# Mutating an antibody against a HEAT repeat protein

The target is a HEAT repeat protein from Strongyloidea: MSLSATKAVASDTKLFEAFIGRLNDINSKVSLDGLDTYLATLPVLCKMYSTETHLKAVLNQLVLALMSHLSSKSEEHRTTAQKCLRETIKQIDPASLSPAIAAATRKANIKQKPFMLSIFNRLNFNLYPTKPKQVEVVALPILWECLKAGLADSEMKKAVTEFAKGLEQLMGERALLDQGSMELDPQRKKLLESLIR

The starting antibody Fv, with each chain numbered sequentially, is: VH: EVQLVESGGGLVQPGGSLRLSCAASGFTISKHLMSWVRQAPGKGLEWVANIFGFEGFNYYLDSLKGRFTISRDNAKNSLYLQMNSLRAEDTAVYYCAREFVGPGDRDAPWGQGTLVTVSS VL: DIQMTQSPSSLSASVGDRVTITCRASQGISKNLAWYQQKPGKAPKLLLYAASKHLSGVPSRFSGSGSGTDFTLTISSLQPEDFATYYCQQFNIDPSTFGQGTKVEIK

A model of the two together, with the target as the first chain:
Amino acid sequence: MSLSATKAVASDTKLFEAFIGRLNDINSKVSLDGLDTYLATLPVLCKMYSTETHLKAVLNQLVLALMSHLSSKSEEHRTTAQKCLRETIKQIDPASLSPAIAAATRKANIKQKPFMLSIFNRLNFNLYPTKPKQVEVVALPILWECLKAGLADSEMKKAVTEFAKGLEQLMGERALLDQGSMELDPQRKKLLESLIR
Amino acid sequence: EVQLVESGGGLVQPGGSLRLSCAASGFTISKHLMSWVRQAPGKGLEWVANIFGFEGFNYYLDSLKGRFTISRDNAKNSLYLQMNSLRAEDTAVYYCAREFVGPGDRDAPWGQGTLVTVSS
Amino acid sequence: DIQMTQSPSSLSASVGDRVTITCRASQGISKNLAWYQQKPGKAPKLLLYAASKHLSGVPSRFSGSGSGTDFTLTISSLQPEDFATYYCQQFNIDPSTFGQGTKVEIK
């Protein structure tokens, strides 16, 4: 990652587009190198690009590219992708990142979604104090979808349980259950109640 | 009612180790974002680490990563800070705190603090 | 890490004075800023969150404003019990960071 600080503002999207290109490479050595390089350089790049609104243009693609490796046959790819996503939520403005994480979580397959829910859960804690309505609008539909789909998979049940408990802590039990009454049949509302107990 | 009580501070030599404890009462610690914050004598507040939910979301002040470990024991409703390779600059009062996370919270409780002194 | 810079480092004021403390973030944090009060020998207490919203029981003479990088805490009419050190804290991105503090001394 080679751009100087004086050139960085004009070319920040090009840097992240380059990361996305390497992350999406079909050659597994190239994509792993892309993950390692992203992880190593993201903190420095984010310091260089403080208050970056243009990053929004590539956030969806970036999150999807990182998420794609969560279901890789390679343990190293899976583990490194998790580290990349953790660093991403550490470094990038939560309000900008939240829509991309939510969209990716909705698209996630059964092997990806448990981790994406955990990422989204943690991100919501940074965002809720100032943007509670935004979090509720984005996060609650995902919770309702998960409850309606059923929780037969043990990893998914664990992840949805933690996601529900997170929203309970942010909103309060009464507010969460009132919203659940509006969106869930009685059976699914009882499921929600049992998860946050 | 809601209470956090730190313990485990004391005098320790450079290079030594200490484990701080924080006993929580009046709420379930596993449901909250919990943190350690320290304050060197006569100095300002410095965030140390936090812990919540799914493993892998323990965050640390970068300069302390690798030396300090935050953990919790849900059965004992307690938070811990394991401090290794202690240095003189780690001398501080260490506070356990429940981080404020929602607009409906009335409290952001802190413990009374426990003093750690790192000196020859 | 996001650096938080408070100004001034200390000030002296009389009961009844209007006191203003500023906090600047090294990058945008939206309104993800909290203000704490700490009296000598005590743990910090949260006063304001989300830049301007009061925690329950906080006197109305405390007010906060700002968004992005520049934030202000104002005490409209200083009282004897307001003698304390005040800290800003960003909670936008981990690790959370505090300003260096502003000591308010009552004359």
């Amino acid at each position: 990652m080679s751009l100087s600080a004086t050139k960085a503002v004009a070319s920040d999207t090009k840097l992240f587009e380059a990361f996305i290109g390497r992350l999406n490479d079909i050659n597994s050595k190239v994509s792993l190198d892309g993950l390692d390089t992203y992880l190593a350089t993201l903190p420095v790049l984010c310091k260089m690009y403080s208050t970056e609104t243009h990053l929004k243009a590539v956030l969806n693609q970036l999150v999807l590219a990182l998420m794609s490796h969560l279901s890789s046959k390679s343990e190293e790819h899976r583990t490194t992708a998790q580290k990349c996503l953790r660093e991403t939520i550490k470094q990038i403005d939560p309000a900008s990142l939240s829509p991309a994480i939510a969209a990716a979580t909705r698209k996630a397959n059964i092997k990806q979604k448990p981790f994406m829910l955990s990422i989204f859960n943690r991100l919501n804690f940074n965002l809720y104090p100032t943007k509670p309505k935004q979090v509720e609008v984005v996060a609650l539909p995902i919770l309702w979808e998960c409850l309606k789909a059923g929780l037969a998979d043990s990893e998914m049940k664990k992840a949805v349980t933690e996601f529900a408990k997170g929203l309970e802590q942010l909103m309060g039990e009464r507010a969460l259950l009132d919203q659940g009454s509006m969106e869930l049949d009685p059976q699914r509302k009882k499921l929600l109640e049992s998860l946050i107990r | 009612e809601v209470q956090l009580v730190e313990s485990g501070g004391g005098l320790v030599q450079p290079g030594g180790s200490l484990r701080l404890s924080c006993a929580a009462s009046g709420f379930t610690i596993s449901k909250h974002l919990m943190s350690w914050v320290r304050q060197a004598p006569g100095k300002g507040l410095e965030w140390v680490a936090n812990i919540f939910g799914f493993e892998g979301f323990n965050y640390y002040l970068d300069s302390l990563k690798g030396r300090f470990t935050i953990s919790r024991d849900n059965a004992k409703n307690s938070l811990y800070l394991q401090m290794n390779s202690l240095r003189a600059e780690d001398t501080a009062v260490y506070y356990c705190a429940r981080e404020f996370v929602g607009p409906g919270d009335r409290d952001a409780p802190w413990g009374q603090g426990t003093l750690v002194t790192v000196s020859s | 890490d996001i650096q938080m810079t408070q100004s001034p480092s200390s000030l002296s004021a009389s009961v009844g004075d209007r006191v203003t403390i500023t906090c600047r973030a090294s990058q945008g944090i939206s309104k993800n800023l909290a203000w704490y009060q700490q009296k000598p020998g005590k743990a910090p207490k949260l006063l304001l969150y989300a830049a301007s919203k009061h925690l329950s029981g906080v006197p109305s003479r405390f007010s906060g404003s700002g968004s992005g990088t520049d934030f202000t805490l104002t005490i409209s009419s200083l009282q004897p019990e307001d003698f304390a050190t005040y800290y800003c804290q960003q909670f936008n991105i981990d690790p959370s960071t505090f300003g260096q503090g502003t000591k308010v001394e009552i004359k």

All structures here are computer models, and all binding outcomes are predictions rather than measurements.

## Round 1

What happens to binding with heavy asparagine 50 to glutamine, light alanine 50 to phenylalanine and light asparagine 92 to isoleucine?

It likely falls sharply, so the starting design remains the reference. In CDR-L3, light Asn92 hydrogen-bonds to target Asp93, which isoleucine's side chain cannot do. Light Ala50 rests against target Thr130, while heavy Asn50 only grazes Arg122. The variant has no reliable pose, and no single mutation can be blamed.

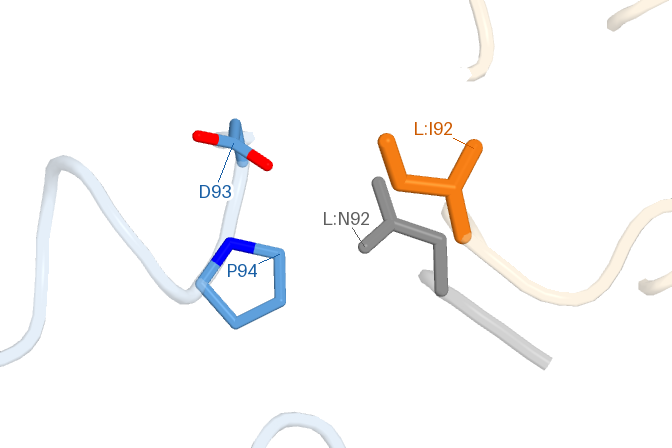
Light asparagine 92 to isoleucine near target Asp93 and Pro94, with the old side chain gray, the new one orange and the target blue. The close-ups each come from a single predicted structure, whose polar contacts are dashed; a bond that most other predictions lack is treated as absent in the text.

## Round 2

Are heavy lysine 31 to valine and light phenylalanine 91 to methionine worth making?

Probably not; binding is predicted to fall. Heavy Lys31 in CDR-H1 hydrogen-bonds to the backbone of target Ile196, a bond valine's side chain cannot make, and light Phe91 lies against Pro129. The new contacts are uncertain, so either mutation could be responsible.

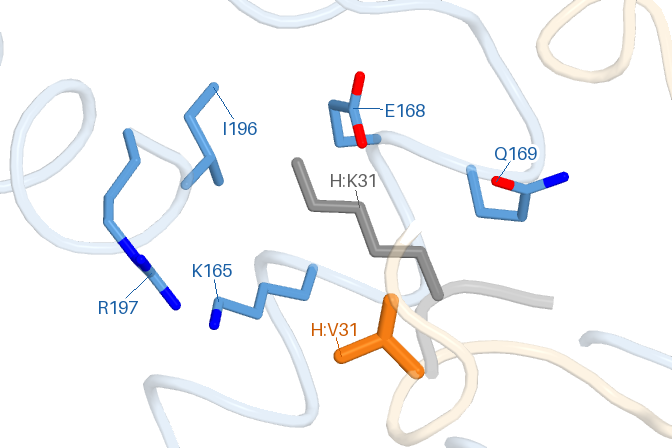
Heavy lysine 31 to valine near target Gln169 and Ile196.

## Round 3

Would you keep heavy phenylalanine 57 to arginine or drop it?

Drop it; predicted binding suffers badly. This CDR-H2 ring nestles among target Arg86, Ile89, Ser118, Ile119 and Arg122. No dependable pose emerges, but arginine plausibly sacrifices nonpolar packing and brings positive charge between two target arginines.

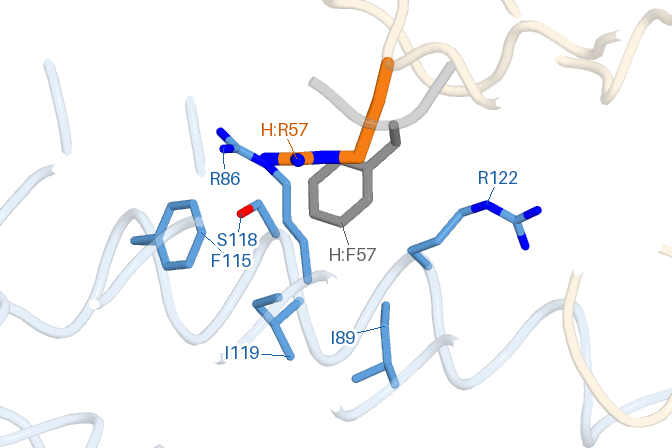
Heavy phenylalanine 57 to arginine, laid onto the earlier pose, among target Arg86, Ile89, Ile119 and Arg122.

## Round 4

Does light alanine 50 to glutamine push affinity up or down?

Far down, by prediction. The small CDR-L2 alanine sits against target Thr130. The variant cannot be placed with confidence, but this loss and the phenylalanine in round 1 both fit a site with little spare room.

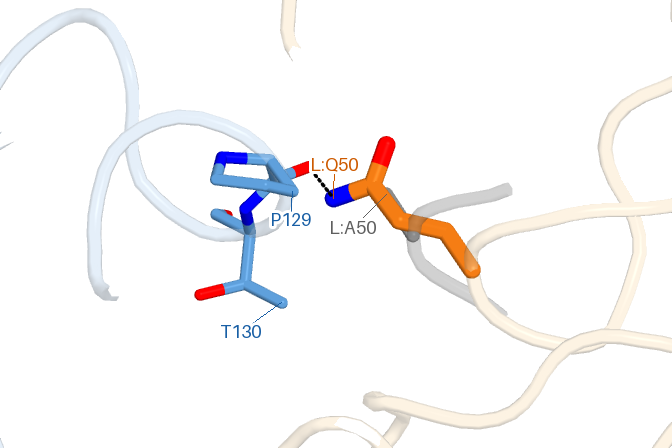
Light alanine 50 to glutamine beside target Pro129 and Thr130.

## Round 5

Do heavy phenylalanine 57 to tryptophan, heavy glycine 102 to threonine and light glutamine 27 to glutamate compromise binding?

Yes, modelled binding weakens. Tryptophan may be too bulky for the site heavy Phe57 fills. Heavy Gly102 in CDR-H3 only brushes target Tyr128 and Leu170, and light Gln27 has no lasting contact. Without a trustworthy pose, the cause stays open.

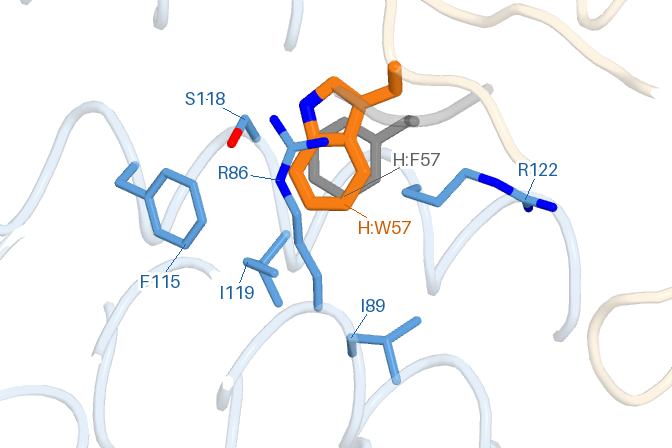
Heavy phenylalanine 57 to tryptophan among target Arg86, Ile89, Ile119 and Arg122.

## Round 6

What do light asparagine 92 to lysine and light aspartate 94 to glutamate do to affinity?

They raise predicted affinity, and this becomes the reference. Light Lys92 turns the hydrogen bond with target Asp93 into a salt bridge, though contacts with Pro94 and Asn126 go. The longer light Glu94 keeps the salt bridge to target Arg122 and also reaches Lys90. Either could supply the gain, which comes despite light Asn32 losing its bond to Thr130.

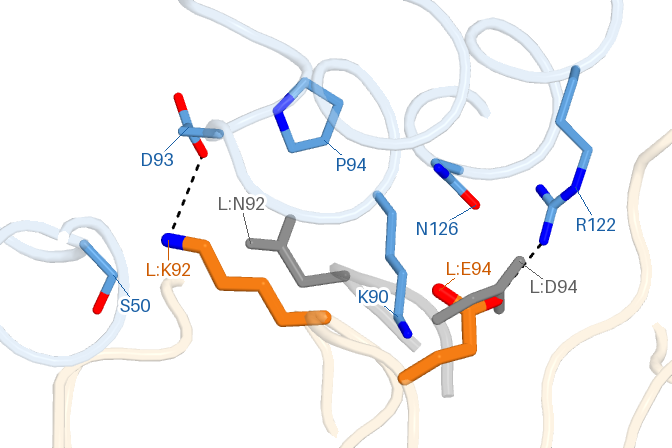
Light asparagine 92 to lysine and aspartate 94 to glutamate near target Lys90, Asp93 and Arg122.

## Round 7

What happens to binding with heavy glycine 56 to tryptophan and heavy glycine 102 to leucine?

It likely plunges. The backbone of heavy Gly56 hydrogen-bonds to target Arg86, and heavy Gly102 skims Leu170. Bulky side chains may crowd these spots or distort the loops, though the modelled pose is too uncertain to tell.

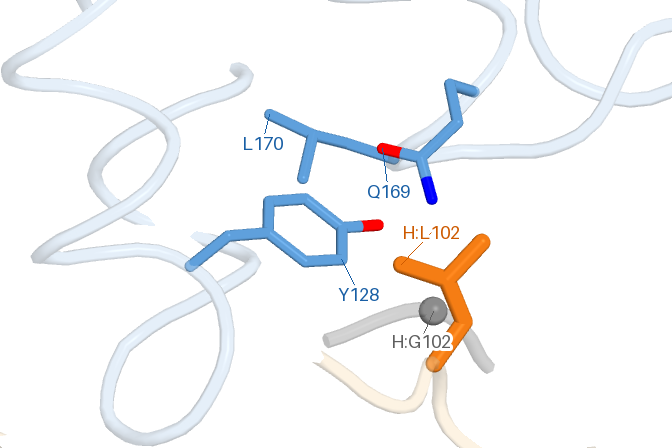
Heavy glycine 102 to leucine near target Tyr128 and Leu170.

## Round 8

Are heavy leucine 33 to isoleucine, phenylalanine 52 to leucine and phenylalanine 57 to isoleucine worthwhile?

Probably not; a decline in binding is expected. Heavy Ile33 adds target Phe125 to its Arg122 contact, and heavy Leu52 still meets Asn121, Arg122 and Phe125. Heavy Ile57 gains a backbone hydrogen bond to Arg122 but loses Arg86 and Ile119. Smaller side chains may fill this surface less well than the rings.

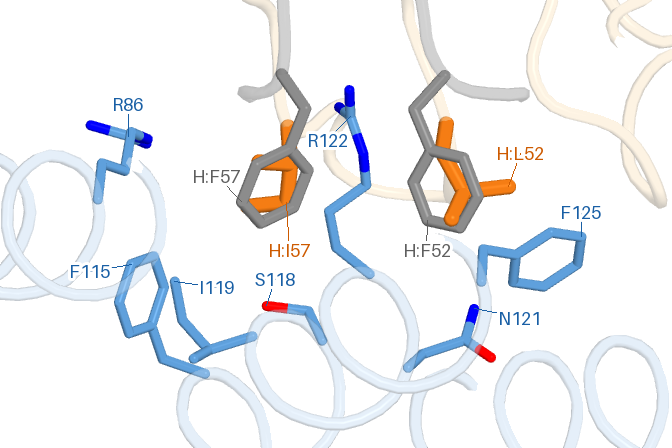
Heavy phenylalanine 57 to isoleucine and phenylalanine 52 to leucine near target Ile119, Arg122 and Phe125.

## Round 9

Would you keep heavy phenylalanine 52 to asparagine with heavy glycine 56 to proline?

Drop them; computed binding is far weaker. Heavy Asn52 retains target Arg122 but loses the ring's contacts with Asn121 and Phe125. Heavy Pro56 gives up the backbone hydrogen bond to Arg86, perhaps because proline restricts the loop's shape. Both losses could matter.

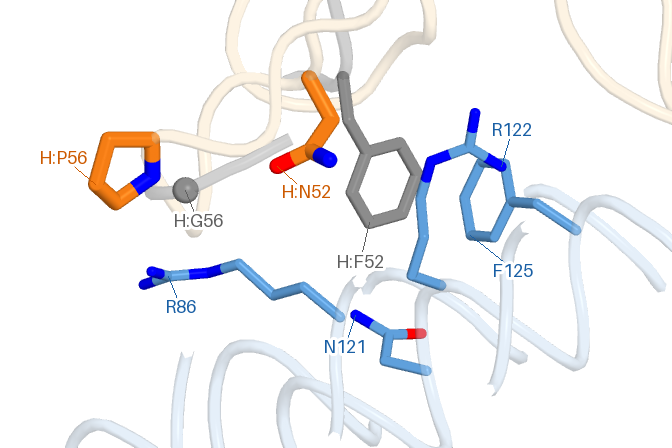
Heavy phenylalanine 52 to asparagine and glycine 56 to proline near target Arg86, Arg122 and Phe125.

## Round 10

Which way do heavy histidine 32 to tyrosine and light lysine 92 to serine push affinity?

Steeply down, the models suggest. Heavy Tyr32 still leans on target Gln169 but lacks histidine's hydrogen bond. Light Ser92 loses the salt bridge to Asp93 and just grazes Pro94, presumably being too short.

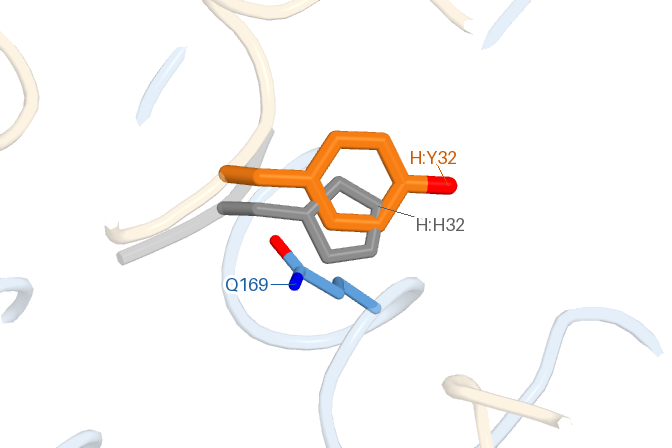
Heavy histidine 32 to tyrosine beside target Gln169.

## Round 11

Do heavy phenylalanine 54 to isoleucine and light tyrosine 49 to lysine compromise binding?

Yes, severely, by prediction. Heavy Ile54 keeps the contact with target Glu162 and adds Lys158, while the light framework position loses only a faint touch on Pro129. Elsewhere, heavy Leu33 leaves Arg122 and light Lys53 loses its bond to the Pro129 backbone. These changes do not clearly explain so large a fall.

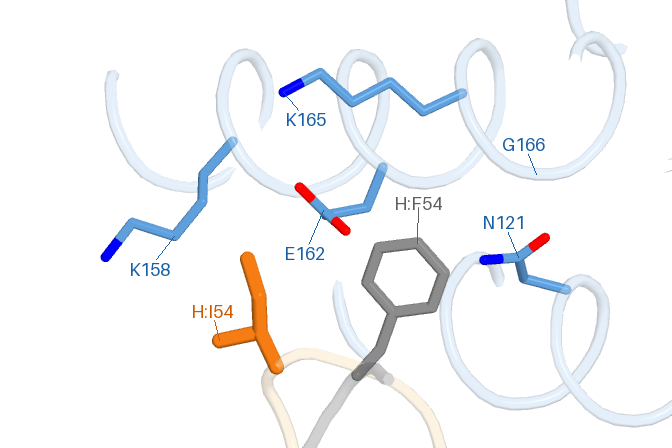
Heavy phenylalanine 54 to isoleucine near target Lys158 and Glu162.

## Round 12

What do heavy glycine 104 to lysine and light asparagine 32 to serine do to affinity?

They raise computed affinity and are carried forward. Where glycine made no steady contact, heavy Lys104 extends from CDR-H3 to target Gly172, and heavy Lys31 now meets Gln169. Light position 32 stays marginal near Thr130. The lysine's reach is a plausible cause, but it is not tested alone.

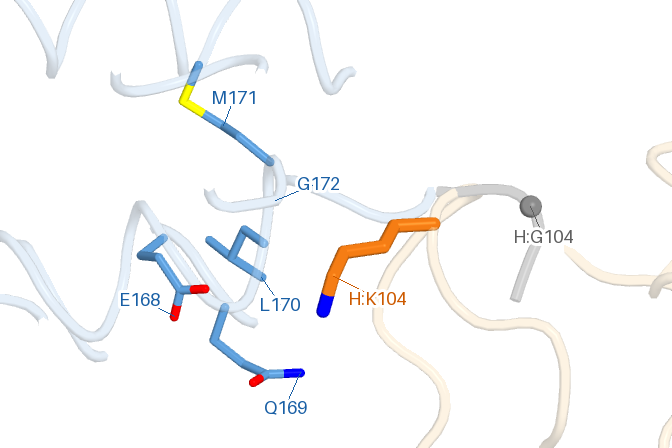
Heavy glycine 104 to lysine near target Gln169 and Gly172.

## Round 13

What happens to binding with heavy glycine 102 to serine?

It likely goes up, giving a new reference. Glycine scarcely reaches target Tyr128, whereas serine fits against Tyr128 and Leu170 and hydrogen-bonds to the Leu170 backbone. Heavy Lys104 also gains a bond to the Gln169 backbone. A small hydroxyl seems to suit this spot; threonine and leucine may be too large, though both came with other mutations.

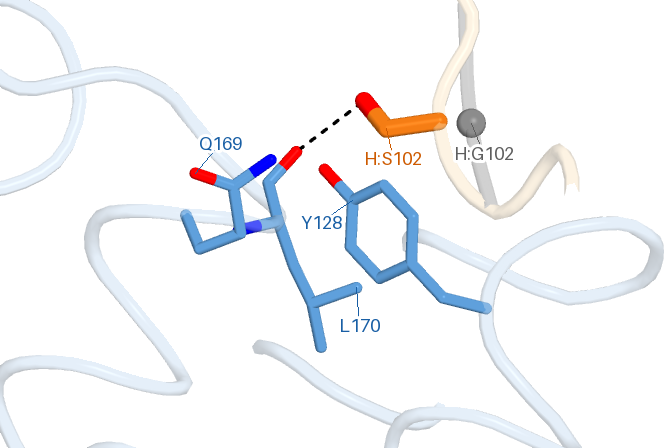
Heavy glycine 102 to serine beside target Tyr128 and Leu170.

## Round 14

Are heavy glutamate 99 to lysine, light phenylalanine 91 to methionine and light lysine 92 to asparagine worth it?

Probably, yes. A gain in binding is predicted, and all three join the reference. Heavy Lys99 hydrogen-bonds to target Asn126, where glutamate had no steady partner. Light Met91 surrenders the ring's contacts with Pro129 and Thr130. The restored light Asn92 trades a salt bridge, by now with Glu52, for its Asp93 bond and Pro94 contact. Light Glu94 adds hydrogen bonds to Asn126 and the Lys90 backbone. Credit cannot be divided, and the same methionine was part of round 2's loss.

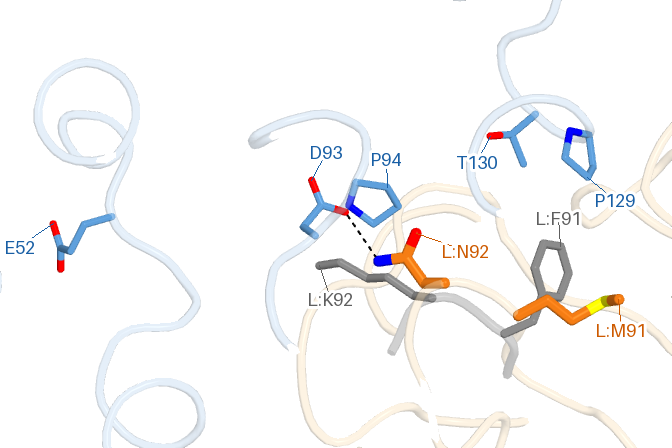
Light lysine 92 to asparagine and phenylalanine 91 to methionine near target Asp93, Pro94 and Pro129.

## Round 15

Would you keep heavy leucine 33 to glycine with heavy glycine 56 to lysine?

Drop them; expected binding suffers greatly. Glycine removes heavy Leu33's packing against target Arg122 and Phe125. Heavy Lys56 brushes Lys158 instead of Arg86, and heavy Phe54 shifts toward Phe125, suggesting that CDR-H2 rearranges.

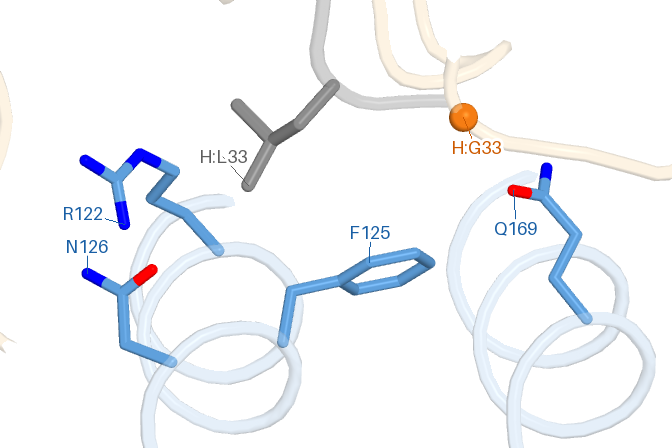
Heavy leucine 33 to glycine near target Arg122 and Phe125.

## Round 16

Do heavy histidine 32 to glutamine and light serine 32 to phenylalanine push affinity up or down?

Neither, the prediction suggests, so the reference stays. Heavy position 32 only skims target Gln169 either way. Light Phe32 settles against Pro94, Leu127 and Thr130, but light Asn92 loses Pro94 and heavy Lys104 loses packing on Gln169. These changes may cancel.

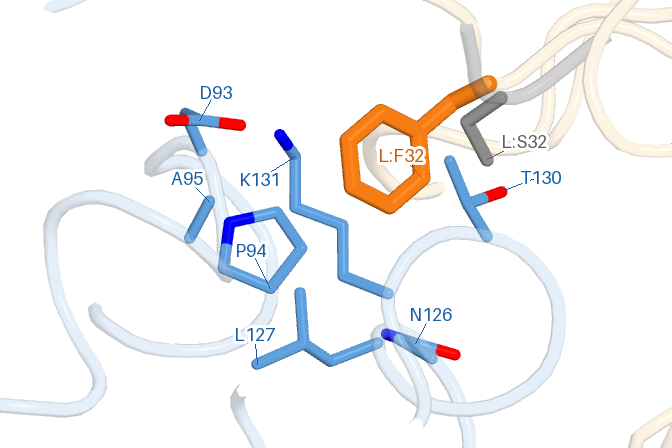
Light serine 32 to phenylalanine near target Pro94, Leu127 and Thr130.

## Round 17

Does heavy phenylalanine 54 to tyrosine compromise binding?

No, predicted binding is about the same, and the reference is unchanged. Tyrosine keeps target Glu162 but loses Lys165 and Gly166, while heavy Lys31 loses a salt bridge to Glu168. Those contacts appear dispensable here.

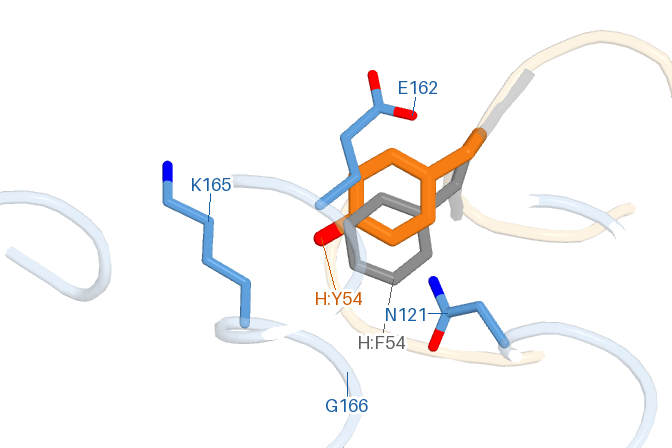
Heavy phenylalanine 54 to tyrosine near target Glu162, Lys165 and Gly166.

## What does this target want from a binder?

The best design, from round 14, is predicted to bind far better than the start: VH: EVQLVESGGGLVQPGGSLRLSCAASGFTISKHLMSWVRQAPGKGLEWVANIFGFEGFNYYLDSLKGRFTISRDNAKNSLYLQMNSLRAEDTAVYYCARKFVSPKDRDAPWGQGTLVTVSS VL: DIQMTQSPSSLSASVGDRVTITCRASQGISKSLAWYQQKPGKAPKLLLYAASKHLSGVPSRFSGSGSGTDFTLTISSLQPEDFATYYCQQMNIEPSTFGQGTKVEIK

It carries heavy Lys99, Ser102 and Lys104 and light Ser32, Met91 and Glu94, and its modelled interface is confident.

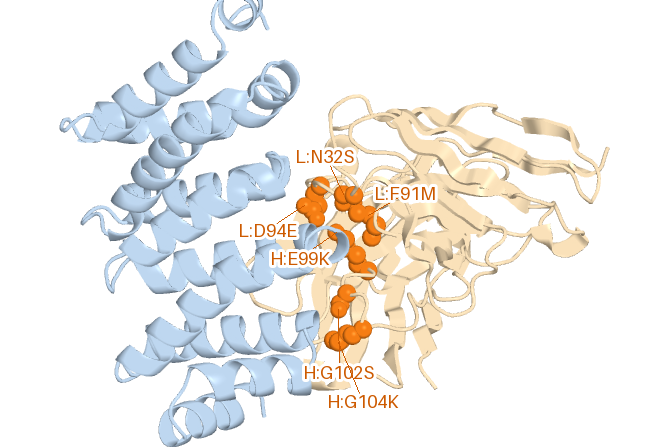
The final complex, target pale blue and binder pale orange, with side chains that differ from the start as orange spheres.

The predictions favor a nonpolar core: heavy Phe57 against target Ile89, Ile119 and Arg122, with heavy Leu33, Phe52 and Val101 around Phe125. Acidic heavy Asp62 and light Glu94 pair with target Lys90 and Arg122, and light 92 suits a polar side chain that reaches Asp93. In CDR-H3, the models favor serine at heavy 102 for the Leu170 backbone, the only gain traced to one mutation, and lysines at 99 and 104 reaching Asn126 and Gln169. Either phenylalanine or tyrosine serves at heavy 54.

The predictions argue most clearly against arginine at heavy 57 and glutamine at light 50. Less certainly, since these came in combinations, they discourage replacing heavy Gly56, shrinking the core side chains, or adding bulk at heavy 102.